A tryptophan sits on one strand of this target, a bacterial protein containing a dinitrogenase iron-molybdenum cofactor biosynthesis domain. Around it lie more strands and loops, where a 70-residue minibinder is placed. All structures and outcomes here come from model predictions, and none from experiment.

Target sequence: MRPRVFVENAAPVPIIDEYDFRNVQIGTIDNIFTDDPDDRTYALWFSLDRRSSIILQKESIRRRGQTLQLIIGGQLVGYHVIQEAITNGVIPFVLANNLPEENAMILYQELSKSILHLQAELKDQKG

Starting binder: MNFLESSDTPIAKKVAEILKELYKEFIEKNGGANEERAKIVIMSAYNYYSFSEEFDEEKIRKFVKETLSQ

Here is the predicted structure of the unmutated complex.
Amino acid sequence: MRPRVFVENAAPVPIIDEYDFRNVQIGTIDNIFTDDPDDRTYALWFSLDRRSSIILQKESIRRRGQTLQLIIGGQLVGYHVIQEAITNGVIPFVLANNLPEENAMILYQELSKSILHLQAELKDQKG
Amino acid sequence: MNFLESSDTPIAKKVAEILKELYKEFIEKNGGANEERAKIVIMSAYNYYSFSEEFDEEKIRKFVKETLSQ
């Protein structure tokens, strides 16, 4: 998988590409539009390398209120509306389409593997 | 294998209450126009603020109202 981050309604160029990620974590949040405790929404948190974190901080300051899109294979997978400057190098994404737990866990596992492979590929190119 | 959860914390409950209120106010004022964008803004804010170490009601209200008014 090659995760990429775009700004909604901006130029079709990612602000973060698949080589900029260090790791990913999964979590769950309530769907606050229902009273069903079994209706859960999944989220991913991507950590960036130091250089990309600085670039994102500058972009997020000027783009408050705009939406970051997580795109994988040309499909919208998740979104984040920028509330304030992103200073800790972590981008939170709410997963789109209310993916079931099984599908969200598979996605998380494949992203984790992909990030490791992409980082290893980057090191080999510099060798 | 632990993953993050926001449900049932005092902060997450307070954030959910405010966001539900703001969503209802938006829908009433706009007659259902832009409902999908409103849900995206509200869910993203919930994900962001429900994991925060502090609860700042005025900050949350200001962000949501400004973002939905664009």

Each round makes substitutions in the binder and compares the result with the reference, the best design so far.

## Round 1: S44L/Y46V

Q: On binder helix 2, Ser44 hydrogen-bonds to target His80 and the Val81 backbone, while Tyr46 bonds to target Asp30 and lies against Ile29 and Ile32. Does S44L/Y46V increase binding, decrease it or leave it unchanged?

A: Predicted binding decreases sharply. Both new side chains make nonpolar contacts but cannot form those hydrogen bonds, a likely cost. The binder's N-terminal loop also loses its hold on target Ile26.

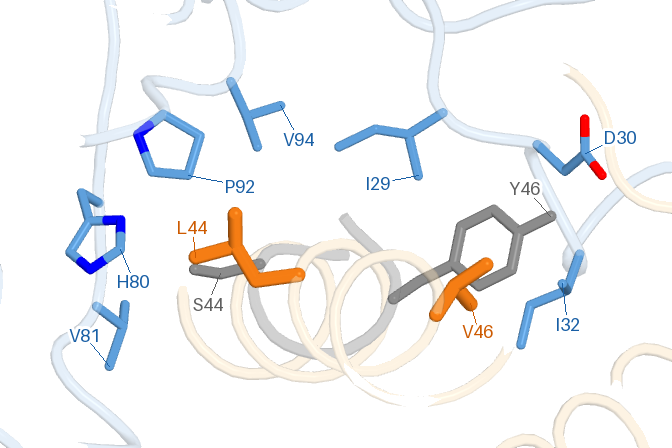
S44L/Y46V near target Asp30, Ile32, His80 and Val81, with old side chains gray, new ones orange and target residues blue. Dashes in these pictures mark polar contacts in a single prediction; the discussion ignores those that don't recur across predictions.

## Round 2: M43Q/F51Y

Q: Binder Met43, on helix 2, nestles among target Ile29, Ile32, Phe33 and Thr41. Phe51, in the following loop, touches target Ile29 and Trp45. What does M43Q/F51Y do to complex formation?

A: It is predicted to be disfavoured. Both newcomers hydrogen-bond to the target backbone, but Gln43 gives up Ile32 and Phe33, and Tyr51 gives up Ile29. Polar bonds seem a poor trade for this hydrophobic packing.

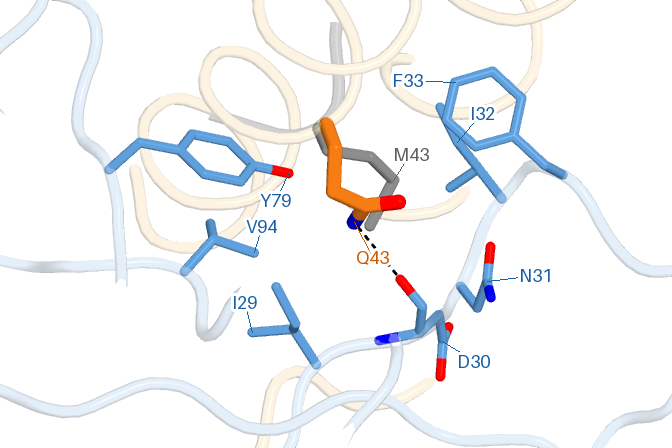
M43Q beside target Ile29, Asp30, Ile32 and Phe33.

## Round 3: N2Y/M43Y

Q: Binder Asn2 only grazes target Gln25, while Met43 fills the patch around target Ile32. How should N2Y/M43Y rank against the reference?

A: Below it, by prediction. Tyr2 gains hydrogen bonds to target Tyr42 and Glu101, and Tyr43 to Asn31. However, binder positions 43 and 19 both lose Ile32, so the rigid ring may fit less well than methionine.

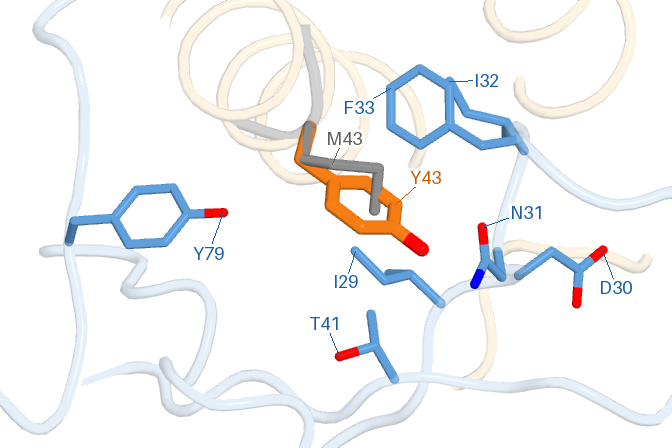
M43Y beside target Ile29, Asn31, Ile32 and Phe33.

## Round 4: S44Q/A45F

Q: Binder Ser44 bonds to target His80 and Val81, and neighbouring Ala45 brushes target Gln83. If we make S44Q/A45F, do we lose affinity?

A: Yes, predicted affinity falls. Gln44 keeps the hydrogen bonds and Phe45 meets target Val81 and Gln83, but the binder shifts and its N-terminal loop leaves Ile26. The added bulk may be the problem.

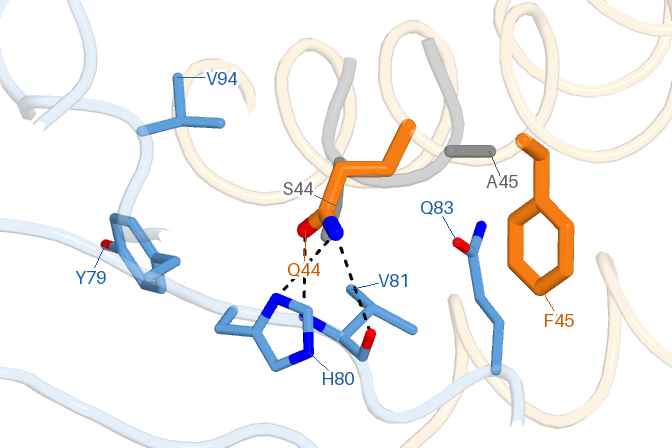
S44Q/A45F beside target His80, Val81 and Gln83.

## Round 5: I42N/A45I

Q: Binder Ile42, on helix 2, rests on target Ile32 and Phe33, and Ala45 is just within reach of target Gln83. How would you characterise I42N/A45I?

A: Strongly unfavourable for predicted binding. No reliable placement of the binder emerges, leaving no contacts to read. A polar group facing hydrophobic residues, or crowding at position 45, could be responsible.

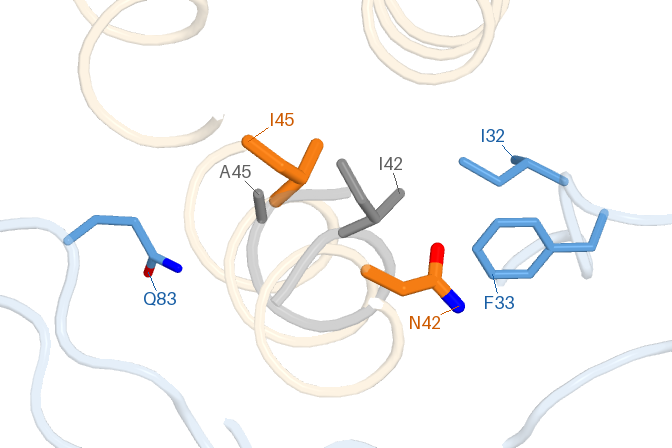
I42N/A45I laid onto the earlier design's pose, near target Ile32, Phe33 and Gln83.

## Round 6: Y46K/Y48R

Q: Binder Tyr46 and Tyr48 pack against the target and hydrogen-bond to its Asp30 and Glu84, respectively. Is binding increased, decreased or unchanged by Y46K/Y48R?

A: It is predicted to decrease greatly, and the binding position becomes uncertain. Positive charges look like natural partners for these acids, but they probably cannot replace the rings' packing.

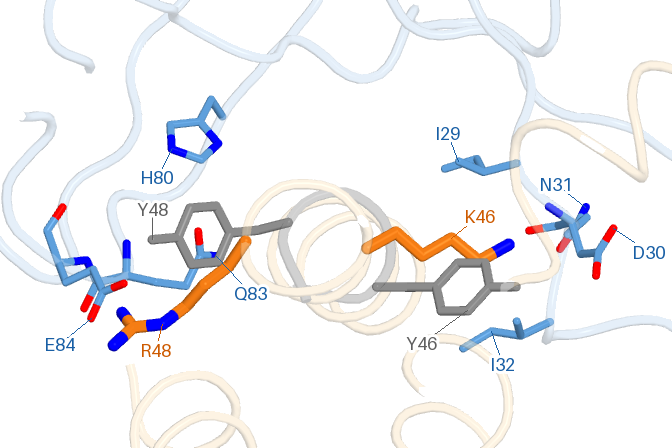
Y46K/Y48R laid onto the earlier design's pose, near target Asp30, Ile32, His80 and Glu84.

## Round 7: K20F/K39I

Q: Binder Lys20, on helix 1, touches target Ile32, and Lys39, on helix 2, touches target Phe33. What happens to complex formation with K20F/K39I?

A: It is predicted to be about unaffected, so the lysines stay. Both replacements contact target Phe33, while binder Leu19 loses Ile32. Lysine's long carbon chain may already supply enough packing here.

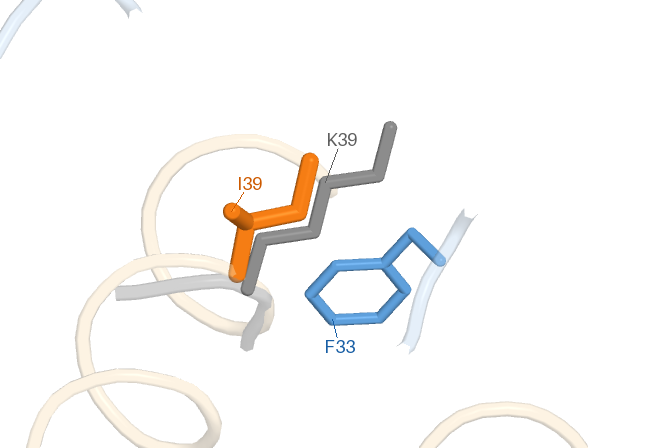
K39I beside target Phe33.

## Round 8: F3E/I42N

Q: Binder Phe3 lies along the target strand from Ile26 to Thr28, and Ile42 covers target Ile32 and Phe33. Where does F3E/I42N rank?

A: Far below the reference in predicted binding. Glu3 finds no stable partner, and binder Leu4 loses its backbone bonds to that strand. Asn42 bonds to the target's Asp30 backbone but leaves Phe33. Either lost hydrophobic contact could matter.

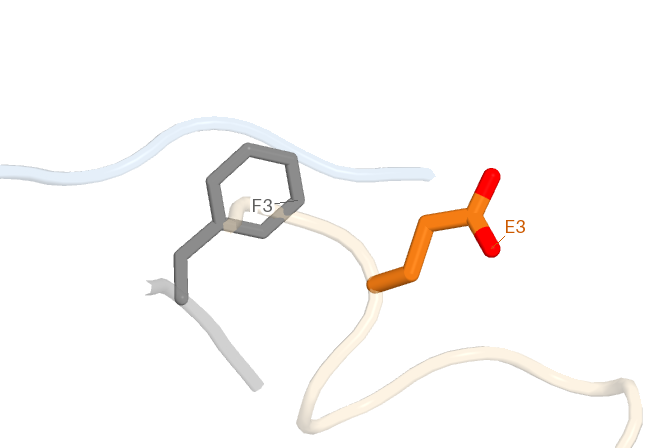
F3E with the old binder laid onto the new pose, and no target residue near enough to draw.

## Round 9: S44L/F51Y

Q: Binder Ser44 bonds to target His80 and Val81, and Phe51 meets target Ile29 and Trp45. Does S44L/F51Y cost affinity?

A: Yes, predicted affinity drops steeply. Leu44 packs without hydrogen bonding, and Tyr51 only skims target Asp30. As in the earlier variants with a larger residue 44, the N-terminal loop slips from target Ile26, suggesting that bulk here disturbs the wider fit.

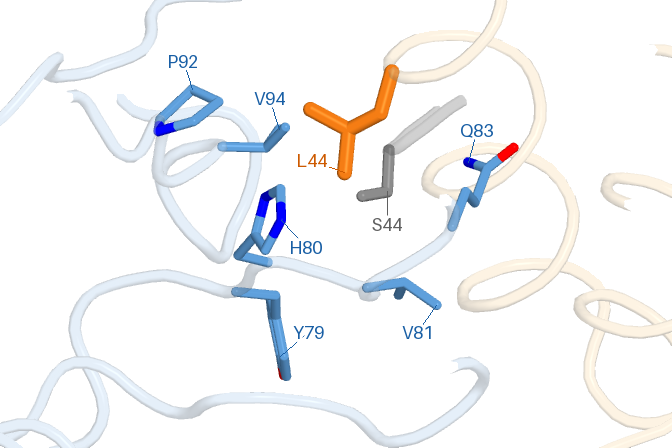
S44L beside target His80, Val81 and Val94.

## Round 10: F3L/S44I

Q: Binder Phe3 covers target Ile26 to Thr28, and Ser44 sits against target Tyr79 to Val81. What is the effect of F3L/S44I?

A: Predicted binding suffers badly, with no dependable bound arrangement. Another enlargement of position 44 fits the pattern, though losing the ring at position 3 may contribute.

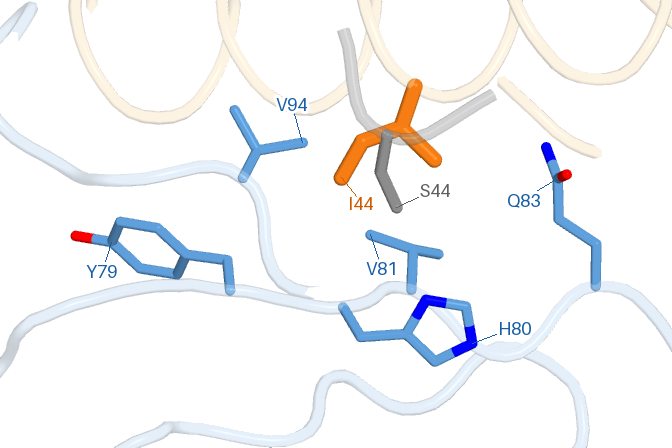
S44I beside target Tyr79, His80 and Val81.

## Round 11: A16K/I40Q

Q: Binder Ala16, on helix 1, hardly reaches target Ile32, and Ile40, on helix 2, leans on target Tyr79. Does A16K/I40Q raise binding, lower it or leave it alone?

A: Predicted binding increases, and this becomes the reference. Lys16 lies across target Ile32 and forms a salt bridge with Asp30, while Gln40 keeps Tyr79. Binder Ser44 loses its His80 hydrogen bond, so that bond seems dispensable. The salt bridge is a plausible source of the gain, though neither substitution is tested alone.

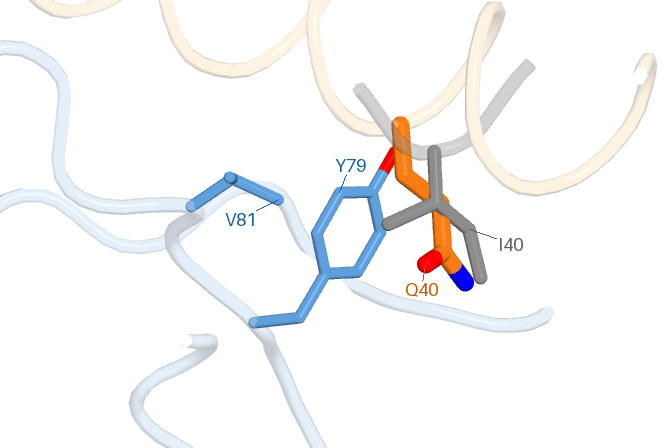
I40Q beside target Tyr79 and Val81.

## Round 12: N47H/F51G

Q: Binder Asn47 and Phe51 both touch target Trp45, and Asn47 also meets target Val94. How does complex formation respond to N47H/F51G?

A: It is predicted to be heavily disfavoured. His47 reaches more of the target and hydrogen-bonds to Trp45, but Gly51 makes no lasting contact. Losing the ring and loosening the loop may outweigh what histidine adds.

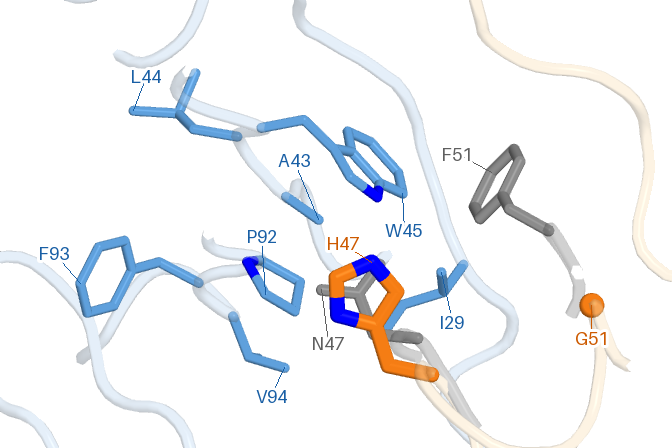
N47H/F51G beside target Ile29, Trp45, Pro92 and Val94.

## Round 13: M43Y/E66D

Q: Binder Met43 packs among target Ile29, Ile32 and Phe33, and Glu66, on helix 3, forms a salt bridge with target Arg64. How does M43Y/E66D rank?

A: Far below the reference, the model predicts. Tyr43 keeps those partners this time and again bonds to target Asn31. Asp66, apparently too short, loses the salt bridge. Tyrosine also featured in an earlier decline, so the blame may be shared.

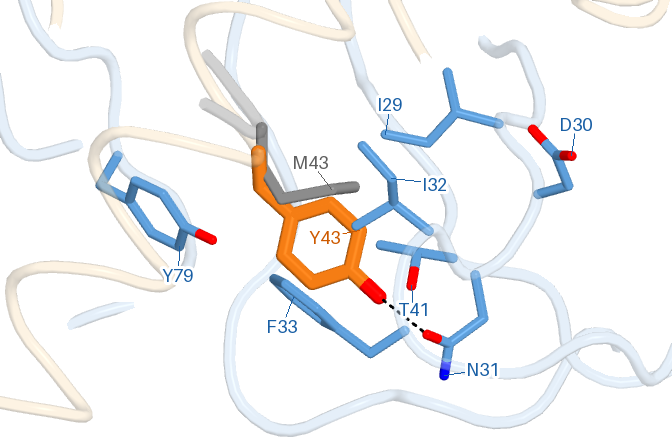
M43Y beside target Ile29, Asn31, Ile32 and Phe33.

## Round 14: M1L/Q70I

Q: At the binder's ends, Met1 has no consistent partner and Gln70 grazes target Arg64 and Gly65. Do we lose affinity with M1L/Q70I?

A: No, predicted affinity is about kept, and the reference stands. Leu1 touches target Met105, Ile70 holds nothing, and the backbone bonds to target Thr28 rearrange. These ends may be too mobile for such changes to count.

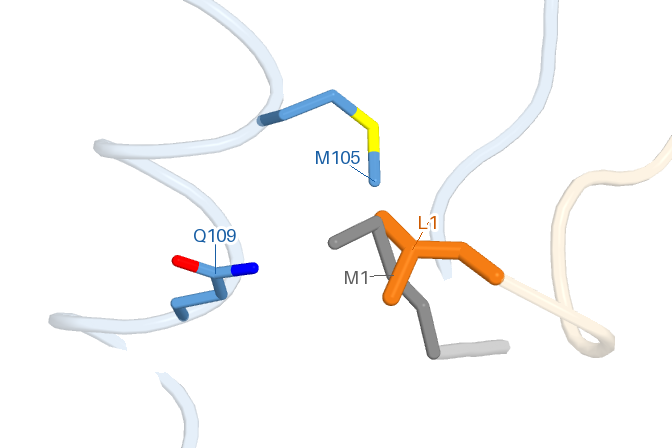
M1L near target Met105 and Gln109.

## Round 15: M1W/K39R

Q: Binder Met1 is still unengaged, and Lys39 rests on target Phe33. How would you characterise M1W/K39R?

A: Unfavourable: predicted binding suffers. Trp1 reaches target Met105 and Arg39 keeps Phe33, while minor contacts shuffle along helix 2. These changes offer no clear explanation.

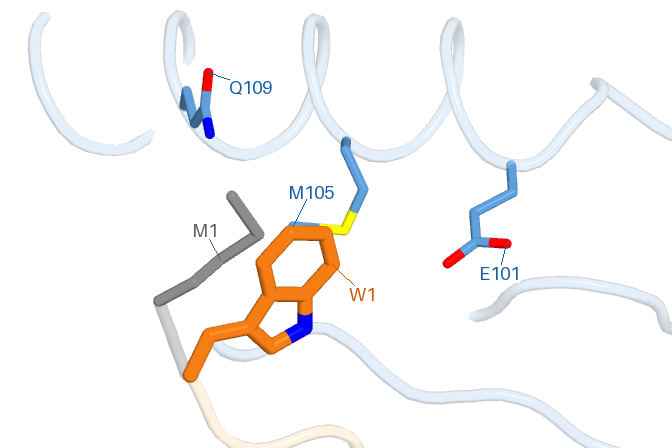
M1W near target Glu101, Met105 and Gln109.

## Round 16: N2F/D8T

Q: In the binder's N-terminal loop, Asn2 brushes target Ile26 and Asp8 has no regular partner. Is binding increased, decreased or unchanged by N2F/D8T?

A: Increased, by prediction, and both substitutions are kept. Phe2 only skims target Gln25 and Ile26, and Thr8 stays unengaged. However, binder Ser6 now packs against target Ile29 and hydrogen-bonds to Asp30's side chain and backbone. The benefit may be indirect, through a better-seated loop.

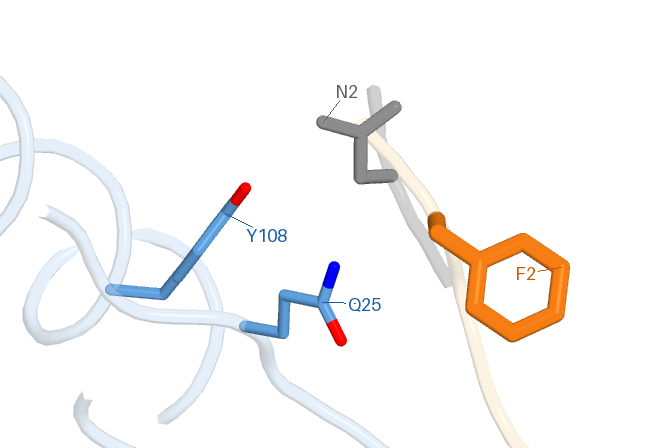
N2F near target Gln25 and Tyr108.

## The final design

The best design carries N2F/D8T/A16K/I40Q. It is predicted to bind far better than the start, with a confidently modelled interface.

Final binder: MFFLESSTTPIAKKVKEILKELYKEFIEKNGGANEERAKQVIMSAYNYYSFSEEFDEEKIRKFVKETLSQ

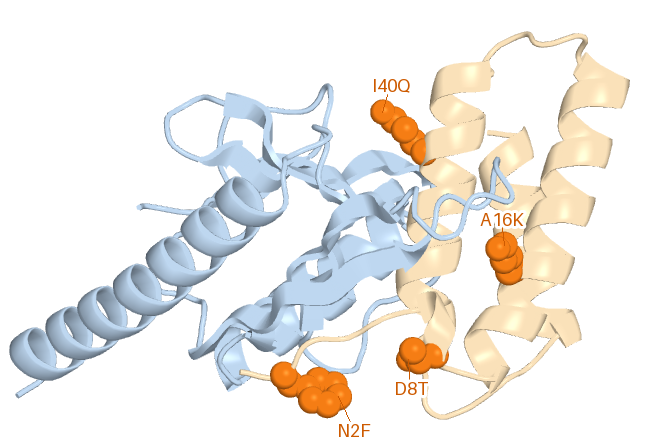
The final complex, with the target pale blue, the binder pale orange and side chains that differ from the start as orange spheres.

## What this target wants

Since substitutions always come in pairs, preferences at single positions remain inferences. The predictions favour hydrophobic cover for target Ile29, Ile32 and Phe33, supplied by binder Ile42 and flexible Met43. They also favour Phe51 against target Trp45, and a small residue, serine, at binder position 44 against target Val81.

Around this core, they favour binder Tyr46 and Tyr48, which combine packing with hydrogen bonds to target Asp30 and Glu84. Charged side chains need reach, as with binder Lys16 to target Asp30 and binder Glu66 to target Arg64. The N-terminal loop fares best lying along target Ile26 to Asp30, held by binder Phe3, Leu4 and Ser6.

The predictions argue against bulk at binder positions 44 and 45, polar replacements at 42 and 43, and giving up the interface's aromatic rings. An extra hydrogen bond seems rarely to repay disturbed packing.